The binder covered a largely nonpolar surface of a CheW-like domain-containing protein from Candidatus Cloacimonadota, spanning an exposed loop, the neighbouring strands and residues near the C-terminus.

Target sequence: MEKMPKRDEEKKENRFLVFILQSKRFGIELTKIREITKPLPFARLPGAHHYVQGLGNLRGEIIPILSLRKRLNIEGEEKNQQLIIIISKDISYGLLVDKIDGIYQVKEKTSKAINSFFSKGVETSFLSGVAEIKGKDTILIDSDKLIEINE

Starting minibinder sequence: SEERKEREIREILREMAELFASFFRILELYRRNGGSSEPNFKFAVRMFAEMIRRFSERLERVLSQ

Folding the sequences together gives this model.
């Protein structure tokens, strides 16, 4: 007796890594996450976009390191306590965030507008929606758009 | 003023020199690791090319003030 759509179990592919930046919750599809580590030293790249911290060395692999706060263009202090290594197609890159919350299943996105979570002037082009996870609003990131540096 | 323009040009050139130095270290890292992760290396080279373009634009803007 099974069936169906309304009673089927959620597949694991709908899991998201949830993390915190400045008290807001963000999520990235778990299938895009390679690993989570402490921040890496990086070589500065003068002239790069302000959200590009530099190029880090992950066990011999060169990876760009981005600040999520700066990519959003929001003010304030960032703790940058964790580095999420993300795969976009065949490129790996690092995203500096404040802390990891956990891995959760997302059943569906809400209809809430992304702008309602941010002041004007915040860069939201790489945000793909909002989902409620564990009773809290979580802003979802399109990790392929996040790394687009060529504008 | 002329003094401000000269300081801006010097700063841009100093940043470019730092960029080149950083990128030579990146090239050495790639070589020492046998060319691993070619897609990431190509991405880094594209970043370098874009930053050179941006430096060129910055110099032009200073001269046009």
């Amino acid at each position: 007796m099974e069936k169906m759509p309304k009673r089927d179990e959620e597949k694991k592919e709908n899991r998201f890594l949830v993390f915190i930046l400045q008290s807001k919750r963000f999520g990235i599809e778990l299938t895009k996450i390679r690993e989570i580590t402490k921040p890496l030293p990086f070589a500065r790249l003068p002239g790069a976009h302000h959200y590009v911290q530099g190029l880090g060395n992950l066990r011999g692999e060169i990876i760009p390191i981005l600040s999520l706060r700066k990519r959003l263009n929001i003010e304030g202090e960032e703790k940058n306590q964790q580095l999420i290594i993300i795969i976009s197609k065949d490129i790996s890159y690092g995203l500096l965030v404040d802390k990891i919350d956990g891995i959760y299943q997302v059943k569906e996105k809400t209809s809430k507008a992304i702008n309602s979570f941010f002041s004007k002037g915040v860069e939201t082009s790489f945000l793909s929606g909002v989902a409620e996870i564990k009773g809290k609003d979580t802003i979802l990131i399109d990790s392929d758009k996040l790394i687009e540096i060529n504008e | 003023s002329e003094e401000r323009k000269e300081r801006e040009i010097r700063e841009i050139l100093r940043e470019m020199a730092e960029l080149f130095a950083s990128f030579f270290r990146i090239l050495e890292l790639y070589r020492r690791n046998g060319g691993s992760s070619e897609p990431n290396f190509k991405f880094a080279v594209r970043m370098f090319a874009e930053m050179i373009r941006r430096f060129s634009e910055r110099l032009e803007r200073v001269l046009s003030q």

The binder's first helix lay across the target's Arg44–Pro46 segment, Leu55 and Ile62, while its second reached Gly47, Pro64 and Ile149. All structures and outcomes described here were computed, and none was measured experimentally. Each variant was made from the running best, initially the starting design, and compared with it.

## Positions 15, 44 and 54

Lysine in place of Glu15, glycine in place of Ala44 and tyrosine in place of Arg54 were together predicted to be severely damaging. The binder's Arg54 had hydrogen-bonded to the backbone of target Gly47, while the other two residues only grazed the target. No reliable complex emerged, and the loss could not be assigned to one substitution.

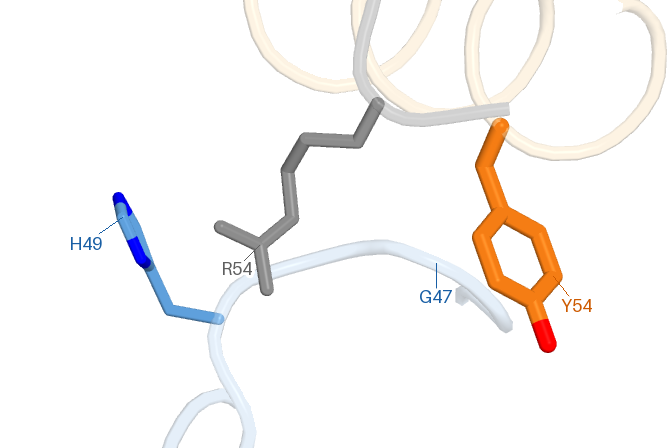
Tyrosine in place of Arg54 near target Gly47 and His49, with the old side chain gray, the new one orange and target residues blue. Each close-up shows one of several predicted models, with close polar atoms joined by dashes; the text goes by what most predictions agree on, which may be fewer bonds.

## Position 18

Alanine in place of Glu18 was predicted to be tolerated, without advancing the running best. It gave up a salt bridge to target Arg44 but still touched target Pro46. The ion pair appeared dispensable, perhaps because water competed for both charges.

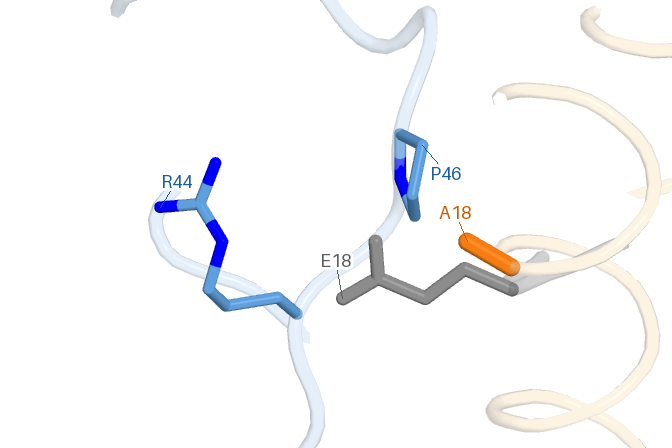
Alanine in place of Glu18, with target Arg44 and Pro46.

## Lysine at position 19

Lysine in place of Leu19 ranked far worse. The leucine had rested against the target's Leu45 and Pro46, and the variant could not be placed with confidence. A long, charged side chain was probably costly to bury against these nonpolar residues.

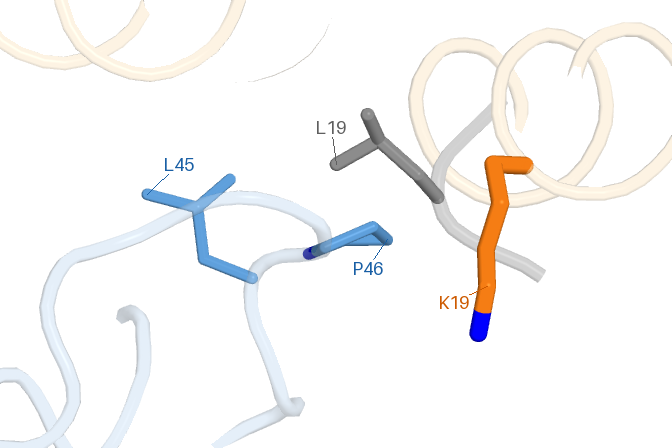
Lysine in place of Leu19, with target Leu45 and Pro46.

## Position 26

Glutamate in place of Ile26 was predicted to weaken binding greatly. Isoleucine had spanned the target's Leu55 and Ile62, whereas glutamate met Ala43 and Leu55, and the binder's Leu29 lost touch with target Asn57. The hydrophobic patch presumably offered nothing to compensate a carboxylate for shedding its water.

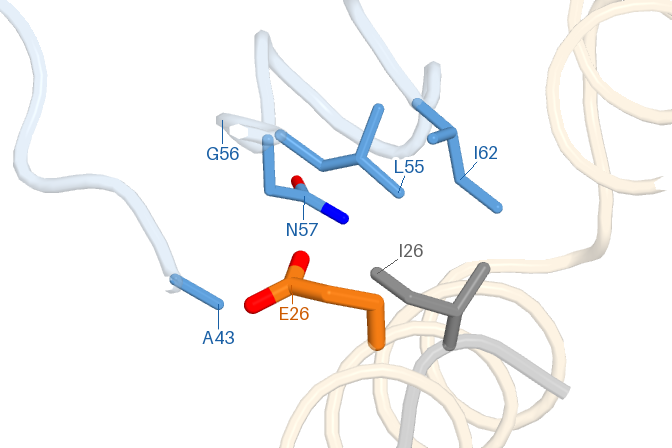
Glutamate in place of Ile26, with target Ala43, Leu55, Asn57 and Ile62.

## Aspartate at position 50

Aspartate in place of Glu50 had a neutral predicted effect and was not kept. Glutamate had made no persistent contact, and the shorter acid merely brushed target His49, leaving the interface much as it was.

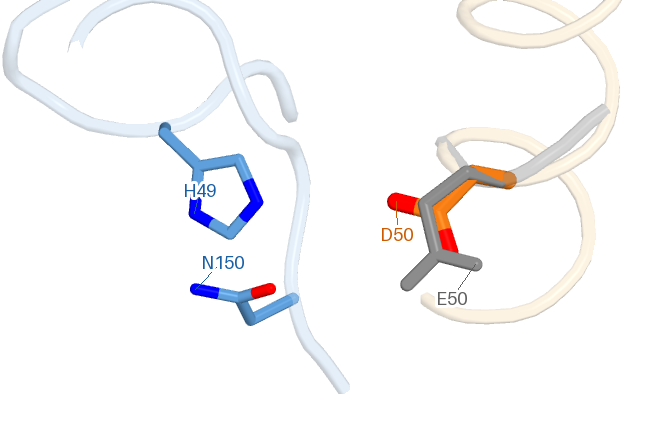
Aspartate in place of Glu50, with target His49 and Asn150.

## Arginine at position 19

The predicted effect of arginine in place of Leu19 was strongly negative. As with lysine, no dependable binding mode remained, again suggesting that a large cation was ill suited to the leucine's seat against target Leu45 and Pro46.

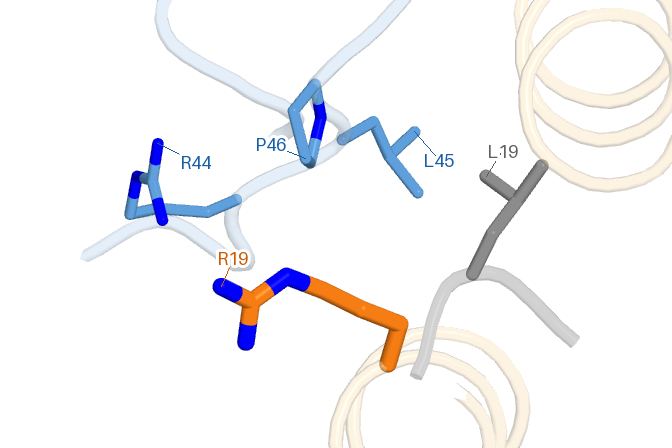
Arginine in place of Leu19, with target Arg44, Leu45 and Pro46.

## Isoleucine at position 50

Isoleucine in place of Glu50 was predicted to be advantageous, and this variant became the running best. The previously unengaged position now lay against target Glu151. The binder's Ala44 and Met47 also reached target Leu55 and Leu45, respectively, and its Arg54 hydrogen-bonded to the backbone of target Asn150. Replacing the acid may have relieved repulsion from Glu151 while supplying a surface for its aliphatic portion.

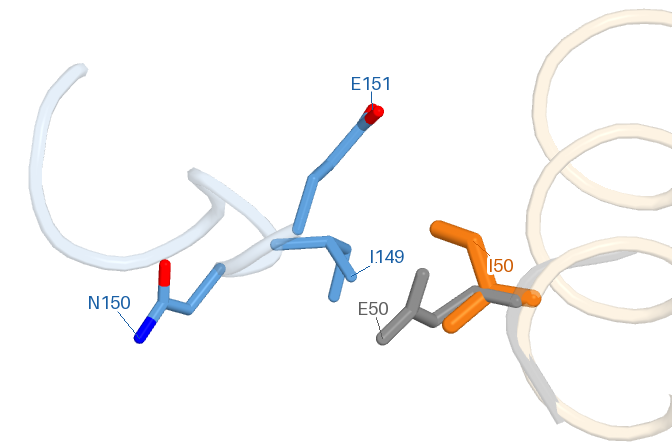
Isoleucine in place of Glu50, with target Ile149, Asn150 and Glu151.

## Positions 30, 51 and 54

A variant with methionine in place of Tyr30, tryptophan in place of Met51 and glutamine in place of Arg54 ranked much worse. Tyr30 had covered target Ile62, Met51 had met target Leu45, Gly47 and Ala48, and Arg54 had hydrogen-bonded to target Gly47, His49 and Asn150. The resulting complex was uncertain. Tryptophan may have crowded the loop, although its effect was not isolated.

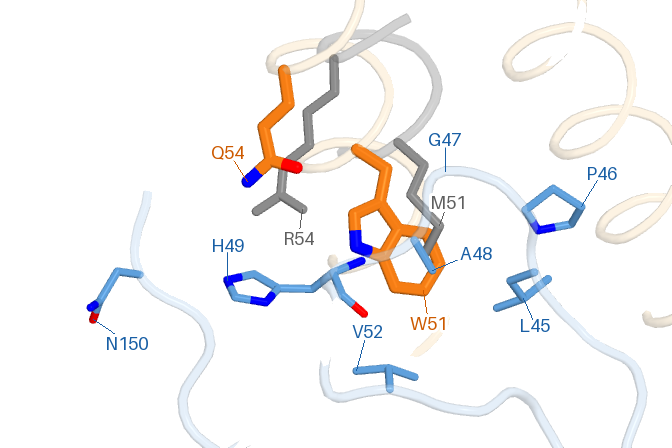
Tryptophan in place of Met51 and glutamine in place of Arg54, with the target's Leu45–His49 loop and Asn150.

## Positions 19, 40 and 43

Isoleucine in place of Leu19, methionine in place of Asn40 and leucine in place of Phe43 were jointly predicted to be very damaging. Asn40 had hydrogen-bonded to the target backbone at Ile62 and Ser92, which methionine's side chain could not do. Phe43 had filled a site formed by target Pro64, Ile91, Ile147 and Ile149. Either loss, or the altered branching at position 19, might explain why no credible complex was found.

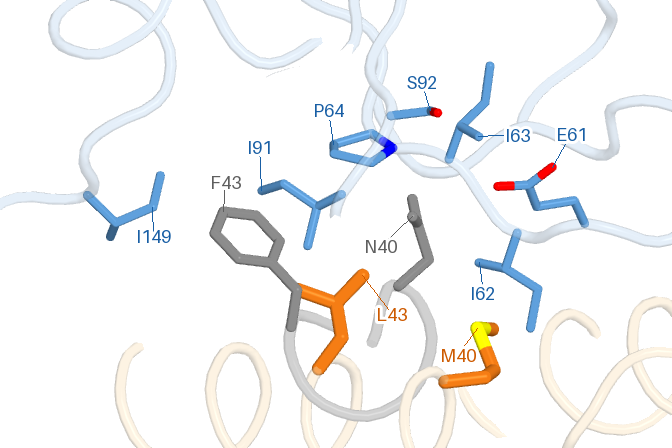
Methionine in place of Asn40 and leucine in place of Phe43, laid onto the earlier design's pose, with target Ile62, Pro64, Ile91, Ser92 and Ile149.

## Position 41

Leucine in place of Phe41 was predicted to weaken binding. A glancing contact with target Ile62 disappeared, as did that between the binder's Met47 and target Leu45. These small changes did not fully explain the result, and the ring may have helped support the binder's own helices.

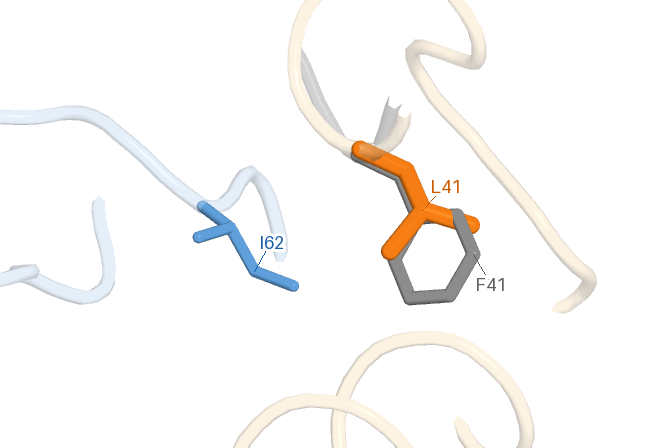
Leucine in place of Phe41, with target Ile62.

## Glutamine at position 19

Glutamine in place of Leu19 had a large negative predicted effect. It kept contact with target Pro46 but not Leu45, and the binder's Glu18 lost its hold on target Arg44 and Pro46. New contacts along the second helix did not compensate. Even without a charge, a long polar side chain seemed to fit poorly here.

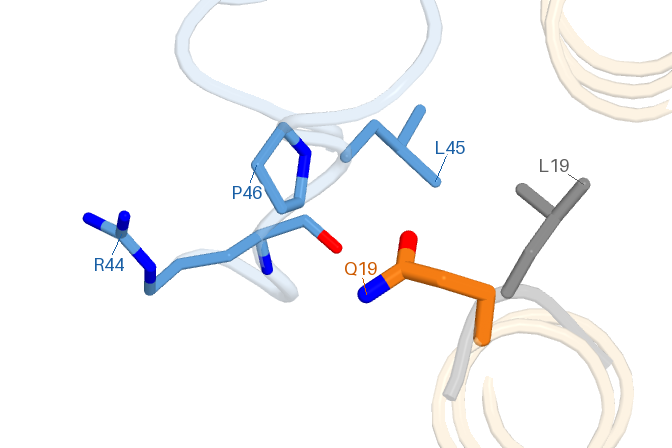
Glutamine in place of Leu19, with target Arg44, Leu45 and Pro46.

## Positions 19, 26 and 37

Combining glutamate in place of Leu19, methionine in place of Ile26 and valine in place of Ser37 ranked far worse, and no trustworthy arrangement was obtained. Both hydrophobic contact residues had changed, and valine lacked the hydroxyl with which Ser37 could hydrogen-bond to target Glu61. Glutamate at position 19 was a plausible cause, but was not tested alone.

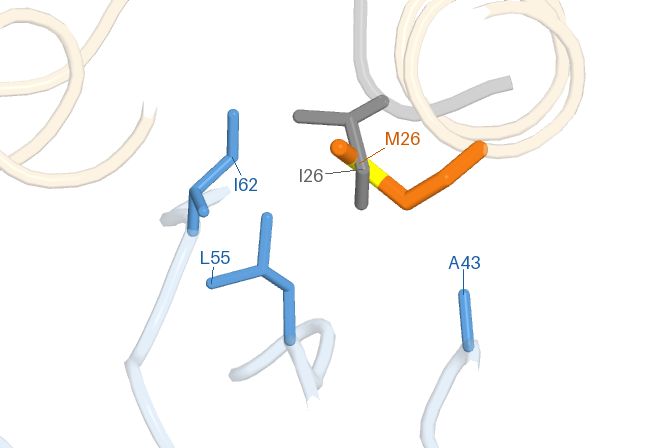
Methionine in place of Ile26, with target Ala43, Leu55 and Ile62.

## Position 51

Alanine in place of Met51 was predicted to strengthen binding and was carried forward alongside Ile50. Methionine had touched the target's Leu45, Gly47 and Ala48, while alanine touched only Gly47. The binder's Ser22 and Leu29 gained contacts with target Ala43 and Gly60, respectively, and its Arg54 exchanged a backbone hydrogen bond at target Asn150 for one at Ala48. The smaller side chain may have let the helices settle more comfortably around the loop.

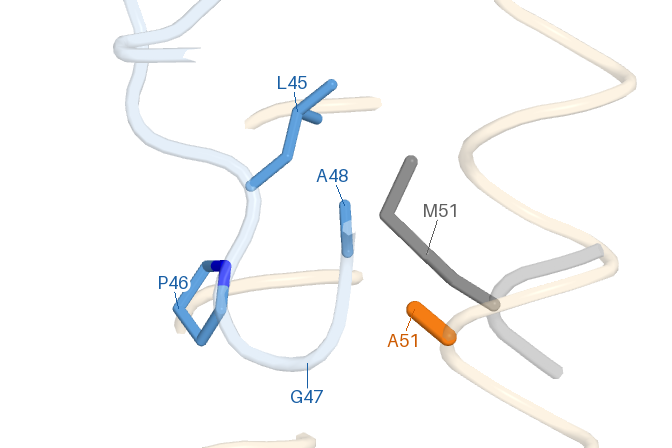
Alanine in place of Met51, with the target's Leu45–Ala48 segment.

## Positions 30, 51 and 54 revisited

Isoleucine in place of Tyr30, lysine in place of Ala51 and methionine in place of Arg54 were predicted to weaken binding sharply. The variant, which had no well-defined placement, removed the ring over target Ile62, put a long cation beside target Gly47 and lacked the arginine that bonded to the target's Ala48 backbone. Their separate contributions remained unknown.

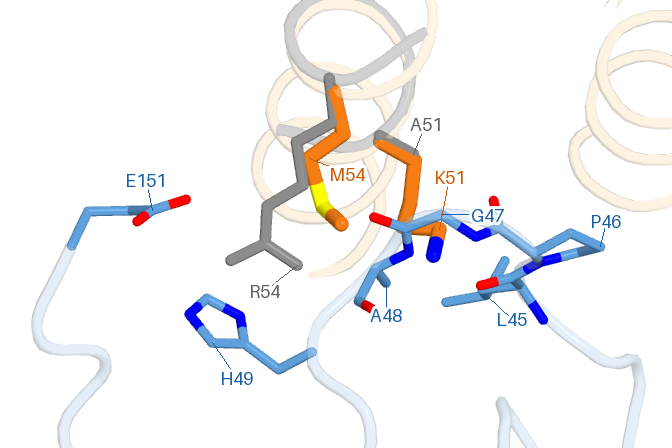
Lysine in place of Ala51 and methionine in place of Arg54, laid onto the earlier design's pose, with the target's Leu45–His49 loop and Glu151.

## Serine at position 19

Serine in place of Leu19 was predicted to be tolerated, though the running best retained leucine. Serine traded the nonpolar contacts with target Leu45 and Pro46 for a hydrogen bond to the Pro46 backbone, and the binder's Glu15 came against that proline. A short side chain able to satisfy its polar group apparently fitted where longer polar ones had not, although those were tested in earlier backgrounds.

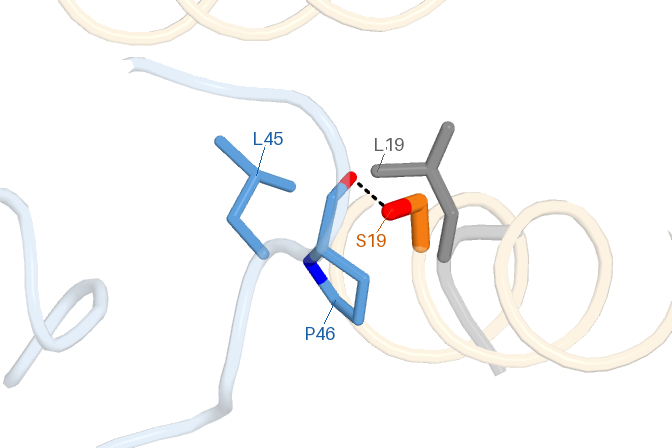
Serine in place of Leu19, with target Leu45 and Pro46.

## Positions 22, 29 and 51

With aspartate in place of Ser22, threonine in place of Leu29 and leucine in place of Ala51, the predicted effect was heavily negative. Aspartate lost serine's hydrogen bond to the target's Arg44 backbone, and threonine only skimmed target Asn57, leaving Gly60 and Ile62. Leucine restored methionine's former contacts with the target loop, but the binder's Phe55 separated from target Pro46. No single substitution could be blamed.

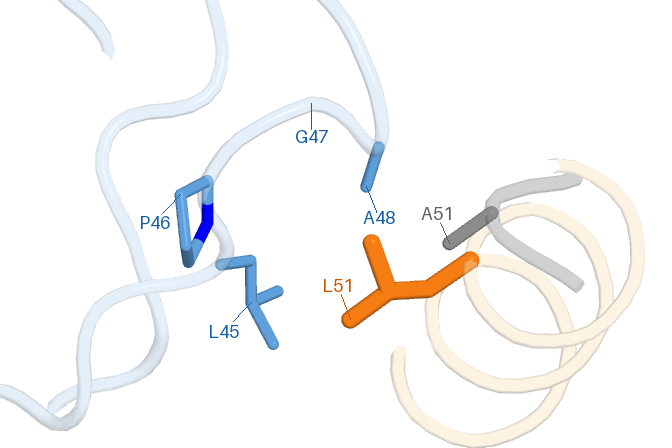
Leucine in place of Ala51, with the target's Leu45–Ala48 segment.

## Position 29

Valine in place of Leu29 ranked about the same and was not adopted. It still met target Asn57 but no longer reached Gly60 or Ile62, while the binder's Ile26 gained contact with target Ala43. Leucine's full reach therefore seemed unnecessary.

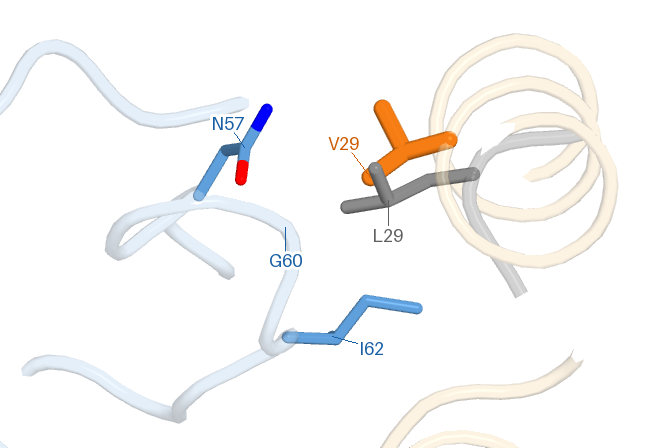
Valine in place of Leu29, with target Asn57, Gly60 and Ile62.

## Positions 29, 47 and 55

Valine in place of Leu29, leucine in place of Met47 and leucine in place of Phe55 ranked better together, giving a new running best. Valine now met target Gly60 and Ile62. The binder's Leu47 kept target Leu45 and Ile149 but released His49, and its Leu55 kept target Gly47 but released Pro46. Since valine alone had been neutral, the gain probably involved one or both leucines, perhaps through a more compact fit.

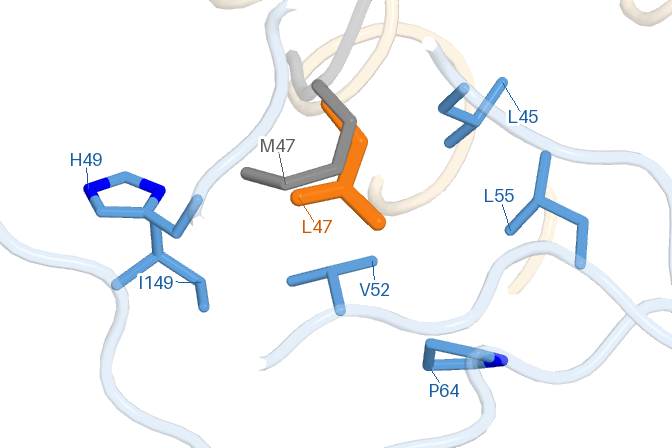
Leucine in place of Met47, with target Leu45, His49 and Ile149.

## Position 25

Methionine in place of Arg25 left predicted binding essentially unchanged and was not retained. Arginine had scarcely reached target Ala43 and methionine made no lasting contact, consistent with a peripheral position.

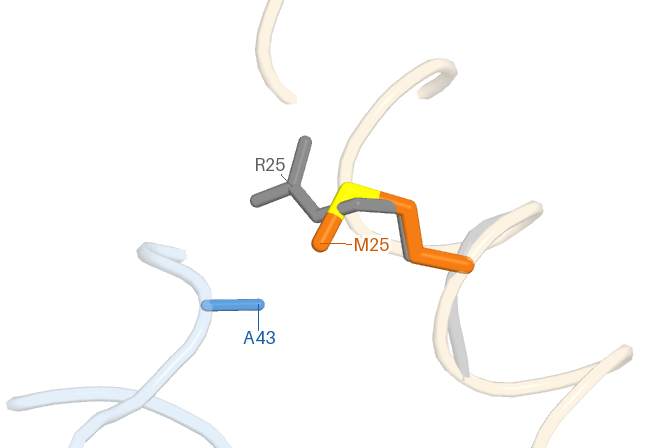
Methionine in place of Arg25, with target Ala43.

## The resulting design and the target's preferences

The best design overall carried Val29, Leu47, Ile50, Ala51 and Leu55. It ranked far better than the starting design, with a confidently predicted interface.

Final binder sequence: SEERKEREIREILREMAELFASFFRILEVYRRNGGSSEPNFKFAVRLFAIAIRRLSERLERVLSQ

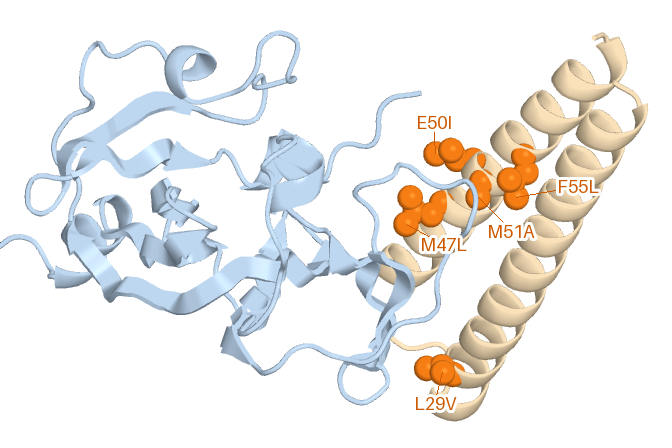
The final complex, with the target pale blue, the binder pale orange and the side chains that differ from the start as orange spheres.

The predictions favored a hydrophobic centre, with binder Leu19 against target Leu45 and Pro46, and binder Ile26 against target Leu55 and Ile62. The binder's Phe43 and Leu47 covered target Ile149, while its Ser22, Asn40 and Arg54 hydrogen-bonded to the target backbone, although none of these five was varied alone. Improvements came with isoleucine at binder position 50 beside target Glu151, alanine at 51 beside target Gly47, and the combined aliphatic residues at 29, 47 and 55.

Binder positions 18 and 25 appeared permissive, and position 19 also accepted serine. The predictions argued against long polar or charged side chains at 19, an acid at 26 and replacing the ring at 41 with leucine, and more tentatively against returning bulk to position 51.